# Designing a nanobody against a bacterial dodecin domain

The starting design is a 125-residue nanobody whose CDR3 loop lies along a strand of its target, a bacterial dodecin domain-containing protein. Every structure and binding outcome here is a computational prediction, not a measurement.

Target sequence: MSVAKVIEISSESAKSFEDAVNSGIQQASKTVHGIRSAWVNGQQAIVDKDRVTRYRVDMKVSFVVD

Starting nanobody: QVQLVESGGGLVQAGGSLRLACIASGRTSSILTVAWFRQAPGKEREFVAAINLIGGSTYYGESVKGRFTISRDNAKNTVYLQMNRLKPEDTAVYFCAASTKYLLNPSRPEDYSFWGQGTQVTVSS

In silico complex, binder last:
């Protein structure tokens, strides 16, 4: 019987929100196995000197454990 | 509620070593990231090191990389900071902090919800 669990992950990208999601899942997958889905529950643009310099996402990530 | 208690601080000569411990109690199963920050008088809090408790990924501030090692003992709900080749510039109050998030950028103090009271580390020349 598999049990689904949820953790919250905070990820950043210098490129875009889409890249923050993709790279965040890729990086997390090295240690969190069995990722099935991610719910993006927050997006934040980080501004420095009047420019967006980073894109942060907070995600609830669903994964399966045995 | 999570409580964090630091120990292991003290006075040490330059070049010496100390091992700090951060002991967690309460609802510790919700903790996913633990970090050490430090603050010298009159300065802002500086990121020292962090560990993600799923998988054990570790992160270090540039000023301590190669000299400090963060590790954990799950059986004791304890995270350690081994500090080697200490310099007078490492003198500070060292704080343990914890987050319920898996932080892929763990260097920001505002991402941590639980904080210890700090332990003094003094490095004499």
């Amino acid at each position: 019987m598999s049990v689904a669990k949820v953790i919250e992950i905070s990820s950043e990208s210098a490129k875009s929100f889409e890249d923050a999601v993709n790279s965040g899942i890729q990086q997390a997958s090295k240690t969190v196995h069995g990722i099935r889905s991610a719910w993006v529950n927050g997006q934040q643009a980080i501004v420095d000197k009047d420019r967006v310099t980073r894109y942060r996402v907070d995600m609830k990530v669903s994964f399966v454990v045995d | 509620q999570v409580q964090l208690v630091e120990s292991g601080g003290g006075l040490v000569q330059a070049g010496g070593s100390l091992r700090l411990a951060c002991i967690a109690s309460g609802r510790t199963s919700s903790i996913l990231t633990v970090a050490w920050f430090r603050q010298a008088p009159g300065k802002e809090r500086e990121f020292v090191a962090a560990i993600n408790l799923i998988g054990g990924s570790t992160y270090y501030g540039e000023s301590v990389k190669g000299r400090f090692t963060i590790s954990r003992d799950n059986a004791k709900n304890t995270v350690y900071l081994q500090m080697n080749r200490l310099k007078p510039e490492d003198t500070a109050v060292y704080f343990c902090a914890a987050s319920t998030k898996y932080l892929l950028n763990p260097s920001r103090p505002e991402d941590y919800s639980f904080w210890g009271q700090g332990t003094q580390v003094t490095v004499s020349s």

Numbering is sequential along each chain and follows no antibody scheme.

In CDR3, Tyr102 and Leu104 pair their backbones with the target's Glu8 and Ser10, while their side chains lie between that strand and a helix. Lys101, Asn105, Arg108 and Asp111 meet charged target residues. Leu32 in CDR1 and Ile54 in CDR2 rest against the target's Ile7.

Each step mutates the incumbent, the best nanobody so far, and is compared with it.

## Along the target's strand

Does binding get better or worse with Ile54 to Leu and Lys101 to Arg?

Result: Most likely neither. Leu54 shifts from the target's Ile7 to Val32. Arg101 keeps the salt bridge to Asp58 and hydrogen-bonds to Ser10, but loses the bridge to Glu8 and nears the positive Arg56. These changes may cancel.

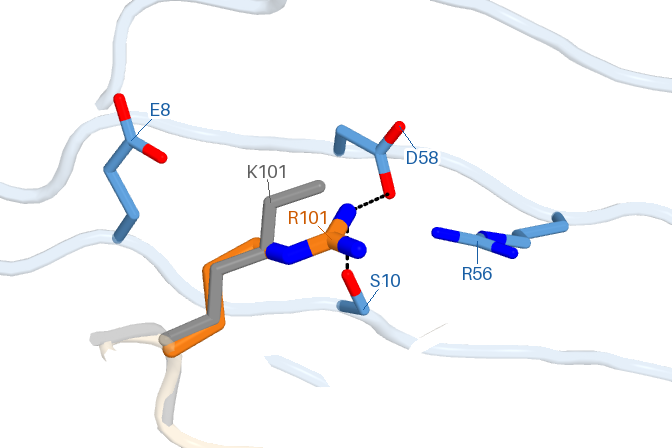
Lys101 to Arg beside Glu8, Ser10, Arg56 and Asp58, with the old side chain gray, the new one orange and target residues blue. The close-ups each come from a single predicted structure, whose polar contacts are dashed; the text follows the consensus of the predictions, so the two can differ.

Which binds more strongly, the incumbent or a variant with Gly55 to Ala and Leu104 to Ile?

Result: They are predicted to be equivalent. Ala55 settles against the target's Thr31, which glycine only grazed. Ile104 keeps the backbone pairing and trades Gly24 for Ala28 on the target's helix, apparently an even exchange.

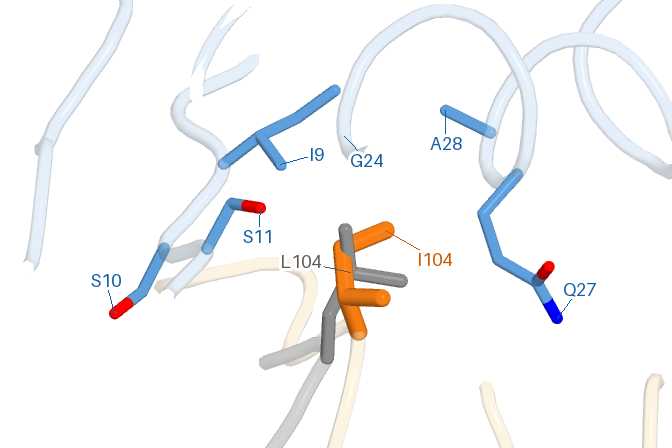
Leu104 to Ile among the target's Ile9, Ser11, Gly24, Gln27 and Ala28.

Would Asn105 to Thr improve the binder?

Result: Probably not; it looks unchanged. Threonine still touches the target's Glu12 but loses the hydrogen bond, suggesting that this bond contributes little.

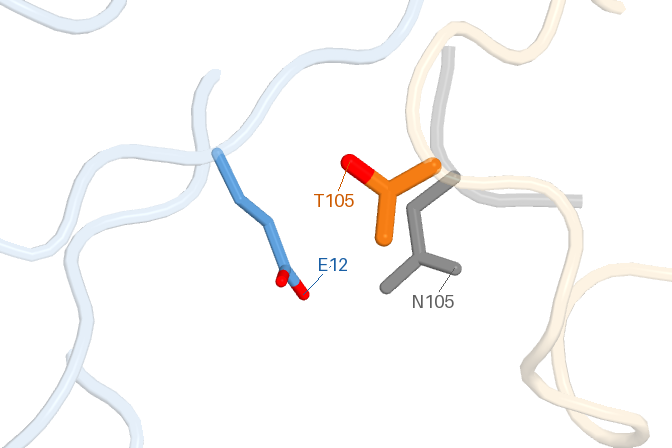
Asn105 to Thr beside the target's Glu12.

What happens to binding with Leu104 to Met and Arg108 to Tyr?

Result: It is predicted to improve, and both mutations are kept. Flexible Met104 gives up the target's Gly24 but adds packing against Ser10 and Ala28. Arg108 formed a salt bridge with Glu12 while sitting near the target's positive Arg54 and Arg56. Neutral Tyr108 packs against all three and hydrogen-bonds to Glu12 and Arg54. Relief of repulsion may help, though either mutation could be responsible.

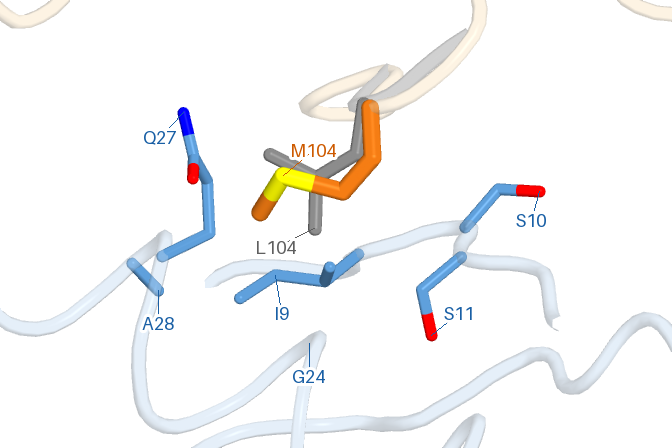
Leu104 to Met among the target's Ile9, Ser10, Ser11, Gly24, Gln27 and Ala28.

## CDR2 and its neighbours

How does Ile54 to Leu with Lys101 to Phe rank against the incumbent?

Result: They look equivalent in the predictions. Leu54 again moves to the target's Val32. Phe101 loses the salt bridge to Asp58 but spreads over Glu8, Ile9, Ser10 and Asp58, so packing may substitute for charge.

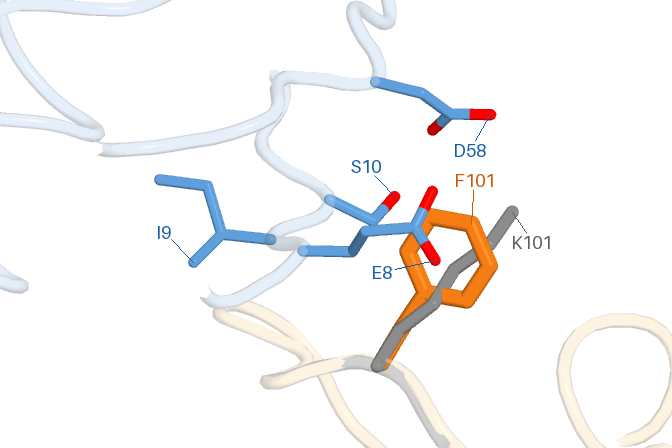
Lys101 to Phe over the target's Glu8, Ile9, Ser10 and Asp58.

Would Leu32 to Ser and Ile54 to His make a better binder?

Result: Probably not; it looks worse. Small, polar Ser32 lets go of the target's Ile7. His54 stays against Ile7 and adds a backbone hydrogen bond with Thr31. Reduced hydrophobic cover for Ile7 is a plausible cause.

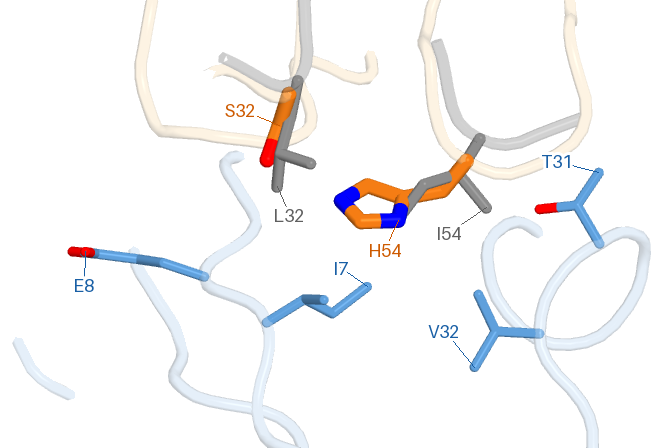
Ile54 to His and Leu32 to Ser near the target's Ile7, Glu8, Thr31 and Val32.

Is binding better or worse with Asn52 to His and Asn105 to His?

Result: Better, most likely, and both histidines join the incumbent. Position 52 has no stable target contact before or after. His105 lies against the target's Glu12 without asparagine's hydrogen bond. The contacts do not explain the gain.

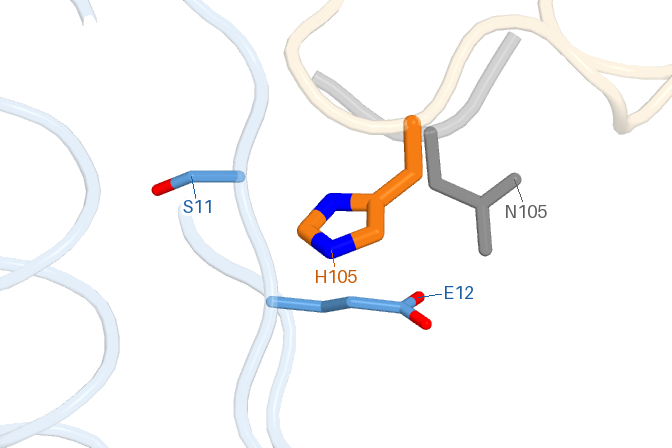
Asn105 to His beside the target's Ser11 and Glu12.

## Between strand and helix

Which is stronger, the incumbent or Ser57 to Asp with Tyr102 to Asn?

Result: The incumbent, by a large predicted margin. Tyr102 packs against the target's Ile7, Ile9, Ala28 and Val32 and hydrogen-bonds to Thr31. Asn102 retains only Ile9 and the backbone pairing, and probably suits this hydrophobic patch poorly. Asp57, like serine, only brushes Thr31, but its charge could also matter.

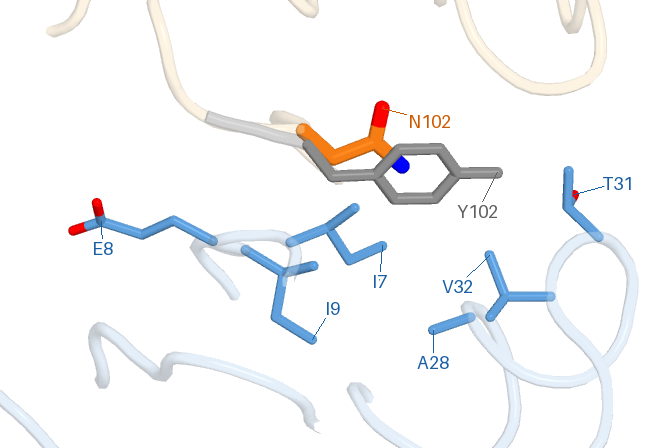
Tyr102 to Asn among the target's Ile7, Ile9, Ala28, Thr31 and Val32.

Would Tyr102 to Phe help?

Result: Probably not; binding looks unchanged. The ring still covers the target's Ile7, Ile9 and Ala28, and now packs against Thr31 rather than Val32. The hydroxyl's hydrogen bond appears dispensable.

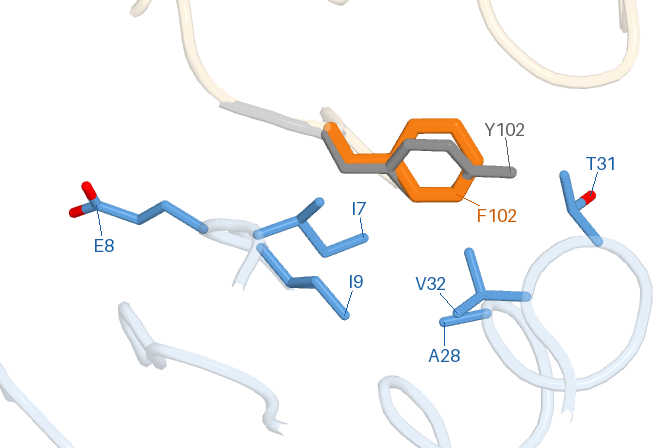
Tyr102 to Phe among the target's Ile7, Ile9, Ala28, Thr31 and Val32.

Does binding rise or fall with Ser57 to Asp and Tyr102 to Lys?

Result: It most likely falls. Lys102 keeps the backbone pairing and a hydrogen bond to the target's Thr31 but loses the hydrophobic packing, while Asp57 remains marginal. Polar bonds alone seem insufficient here, although Asp57 again clouds the comparison.

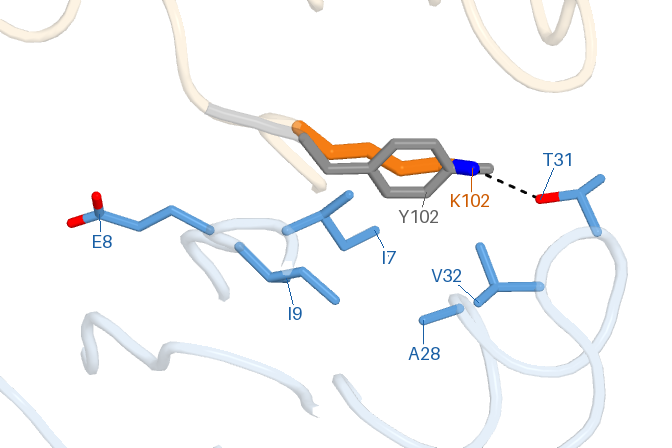
Tyr102 to Lys among the target's Ile7, Ile9, Ala28, Thr31 and Val32.

## Around the rim

How does Ser57 to Leu with Lys101 to Tyr compare with the incumbent?

Result: The incumbent is predicted to bind more strongly. Leu57 still scarcely reaches the target's Thr31. Tyr101 trades the salt bridge to Asp58 for the same packing that phenylalanine made. Since that variant held level, the lost bridge alone is an unlikely explanation; the hydroxyl or Leu57 may be at fault.

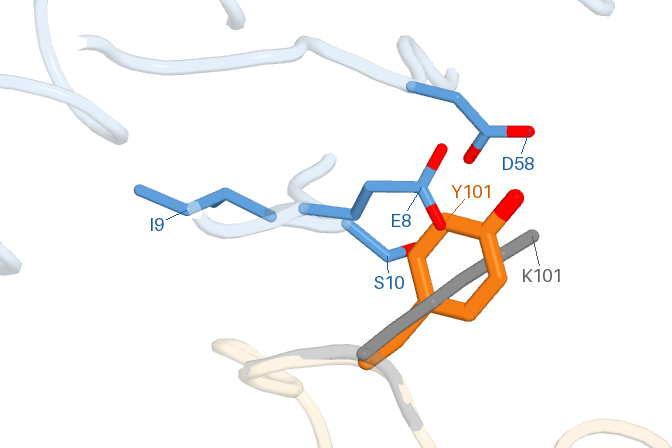
Lys101 to Tyr over the target's Glu8, Ile9, Ser10 and Asp58.

Would Gly55 to Arg and Lys101 to Ala improve the design?

Result: Probably not; it looks far worse, and no reliable bound arrangement emerges. Alanine is too short to replace lysine's contacts with the target's Glu8 and Asp58, and arginine adds bulk near Thr31. Either could matter.

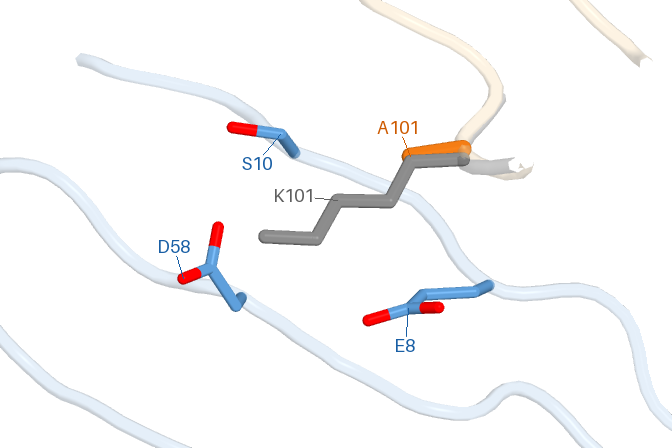
Lys101 to Ala with the target's Glu8, Ser10 and Asp58.

Does binding get better or worse with Leu32 to Trp and Gly55 to Leu?

Result: Far worse, most likely. The nanobody cannot be placed with confidence, so the new contacts are unknown. Larger side chains might crowd the target's Ile7 and Thr31.

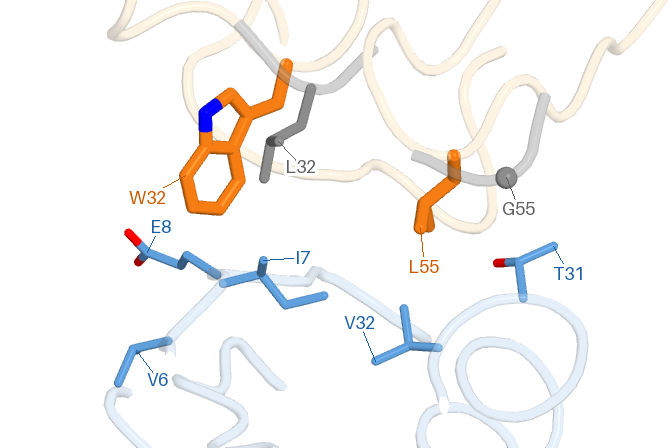
Leu32 to Trp and Gly55 to Leu with the target's Val6, Ile7, Glu8, Thr31 and Val32.

Which ranks higher, the incumbent or Gly55 to Asn with Tyr108 to Lys?

Result: The incumbent appears far stronger, and the variant's placement is again uncertain. Lys108 would return positive charge beside the target's arginines. Also, every variant with more than alanine at position 55 has lost its defined fit, suggesting limited room, though each carries another mutation.

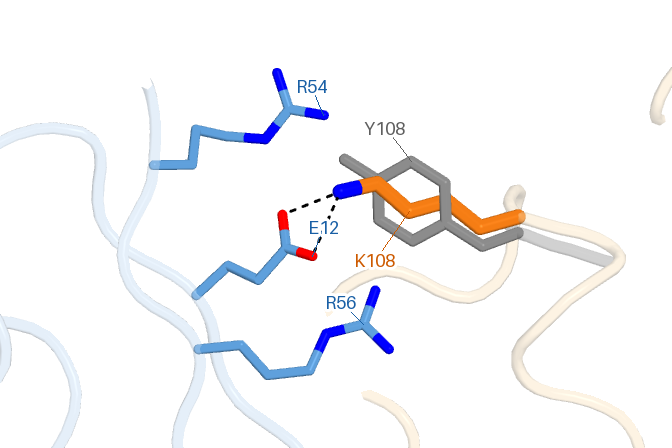
Tyr108 to Lys with the target's Glu12, Arg54 and Arg56.

## The CDR3 side chains

Would Tyr102 to Met make the binder better?

Result: Probably yes, by a large margin, and it becomes the incumbent. Met102 keeps the backbone pairing and packs against the target's Ile9 and Val32, giving up Ile7, Ala28 and the hydrogen bond to Thr31. The shorter contact list does not explain this gain. A flexible, nonpolar chain may simply fit better than a rigid ring.

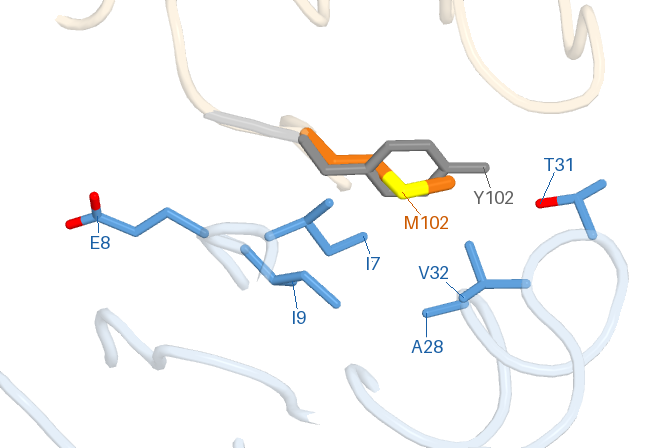
Tyr102 to Met among the target's Ile7, Ile9, Ala28, Thr31 and Val32.

What happens to binding with Leu103 to Ile and Tyr108 to Asn?

Result: It is predicted to get far worse. Position 103 only skims the target's Ser10 either way. Short Asn108 hardly reaches the target's Arg54 and loses tyrosine's packing and hydrogen bonds with it and Glu12. That loss is the likelier cause, though Ile103 may contribute.

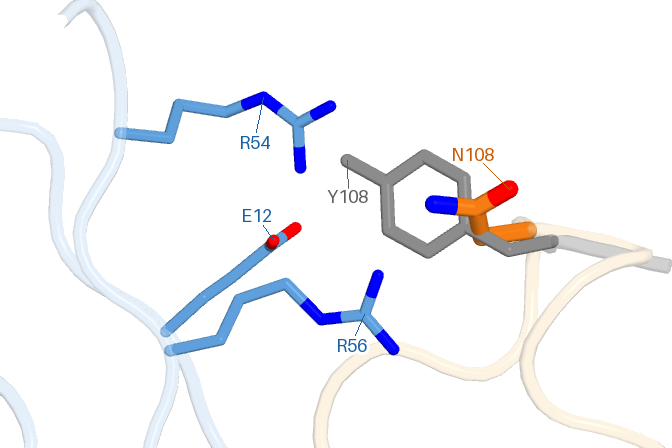
Tyr108 to Asn beside the target's Glu12, Arg54 and Arg56.

## What the target wants

The best design carries His52, Met102, Met104, His105 and Tyr108. It has a confidently modelled interface and is predicted to bind far better than the start.

Final nanobody: QVQLVESGGGLVQAGGSLRLACIASGRTSSILTVAWFRQAPGKEREFVAAIHLIGGSTYYGESVKGRFTISRDNAKNTVYLQMNRLKPEDTAVYFCAASTKMLMHPSYPEDYSFWGQGTQVTVSS

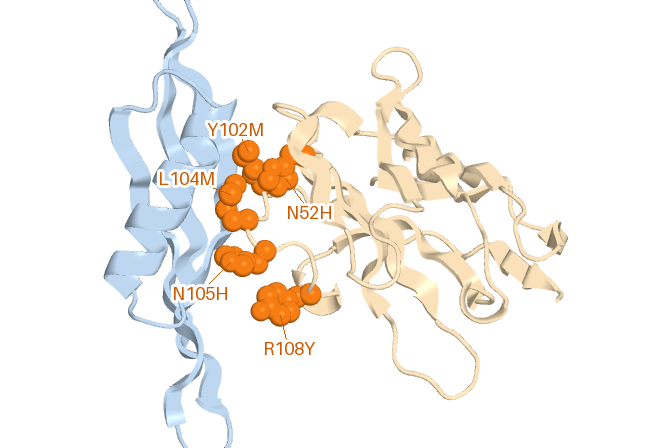
The final complex, with the target pale blue, the binder pale orange and side chains that differ from the start as orange spheres.

The predictions favor a CDR3 that pairs its backbone with the target's Glu8 and Ser10 and places nonpolar side chains at 102 and 104, between strand and helix. Methionine at 102 is the clearest individual gain; methionine at 104 arrives with Tyr108 and shares the credit.

On the charged surface, they favor neutral, long-reaching Tyr108 against the target's Glu12 and Arg54, with His105 also against Glu12. Position 101 seems to need reach toward Glu8 and Asp58, which lysine, arginine or phenylalanine supplies. Asp111, never varied, retains its salt bridge to Arg56. At the rim, hydrophobic residues at 32 and 54 and glycine or alanine at 55 are preferred.

On the evidence of paired mutations, the predictions discourage polar or charged side chains at 102, short or positive ones at 108, alanine at 101, bulk at 55, and uncovering the target's Ile7.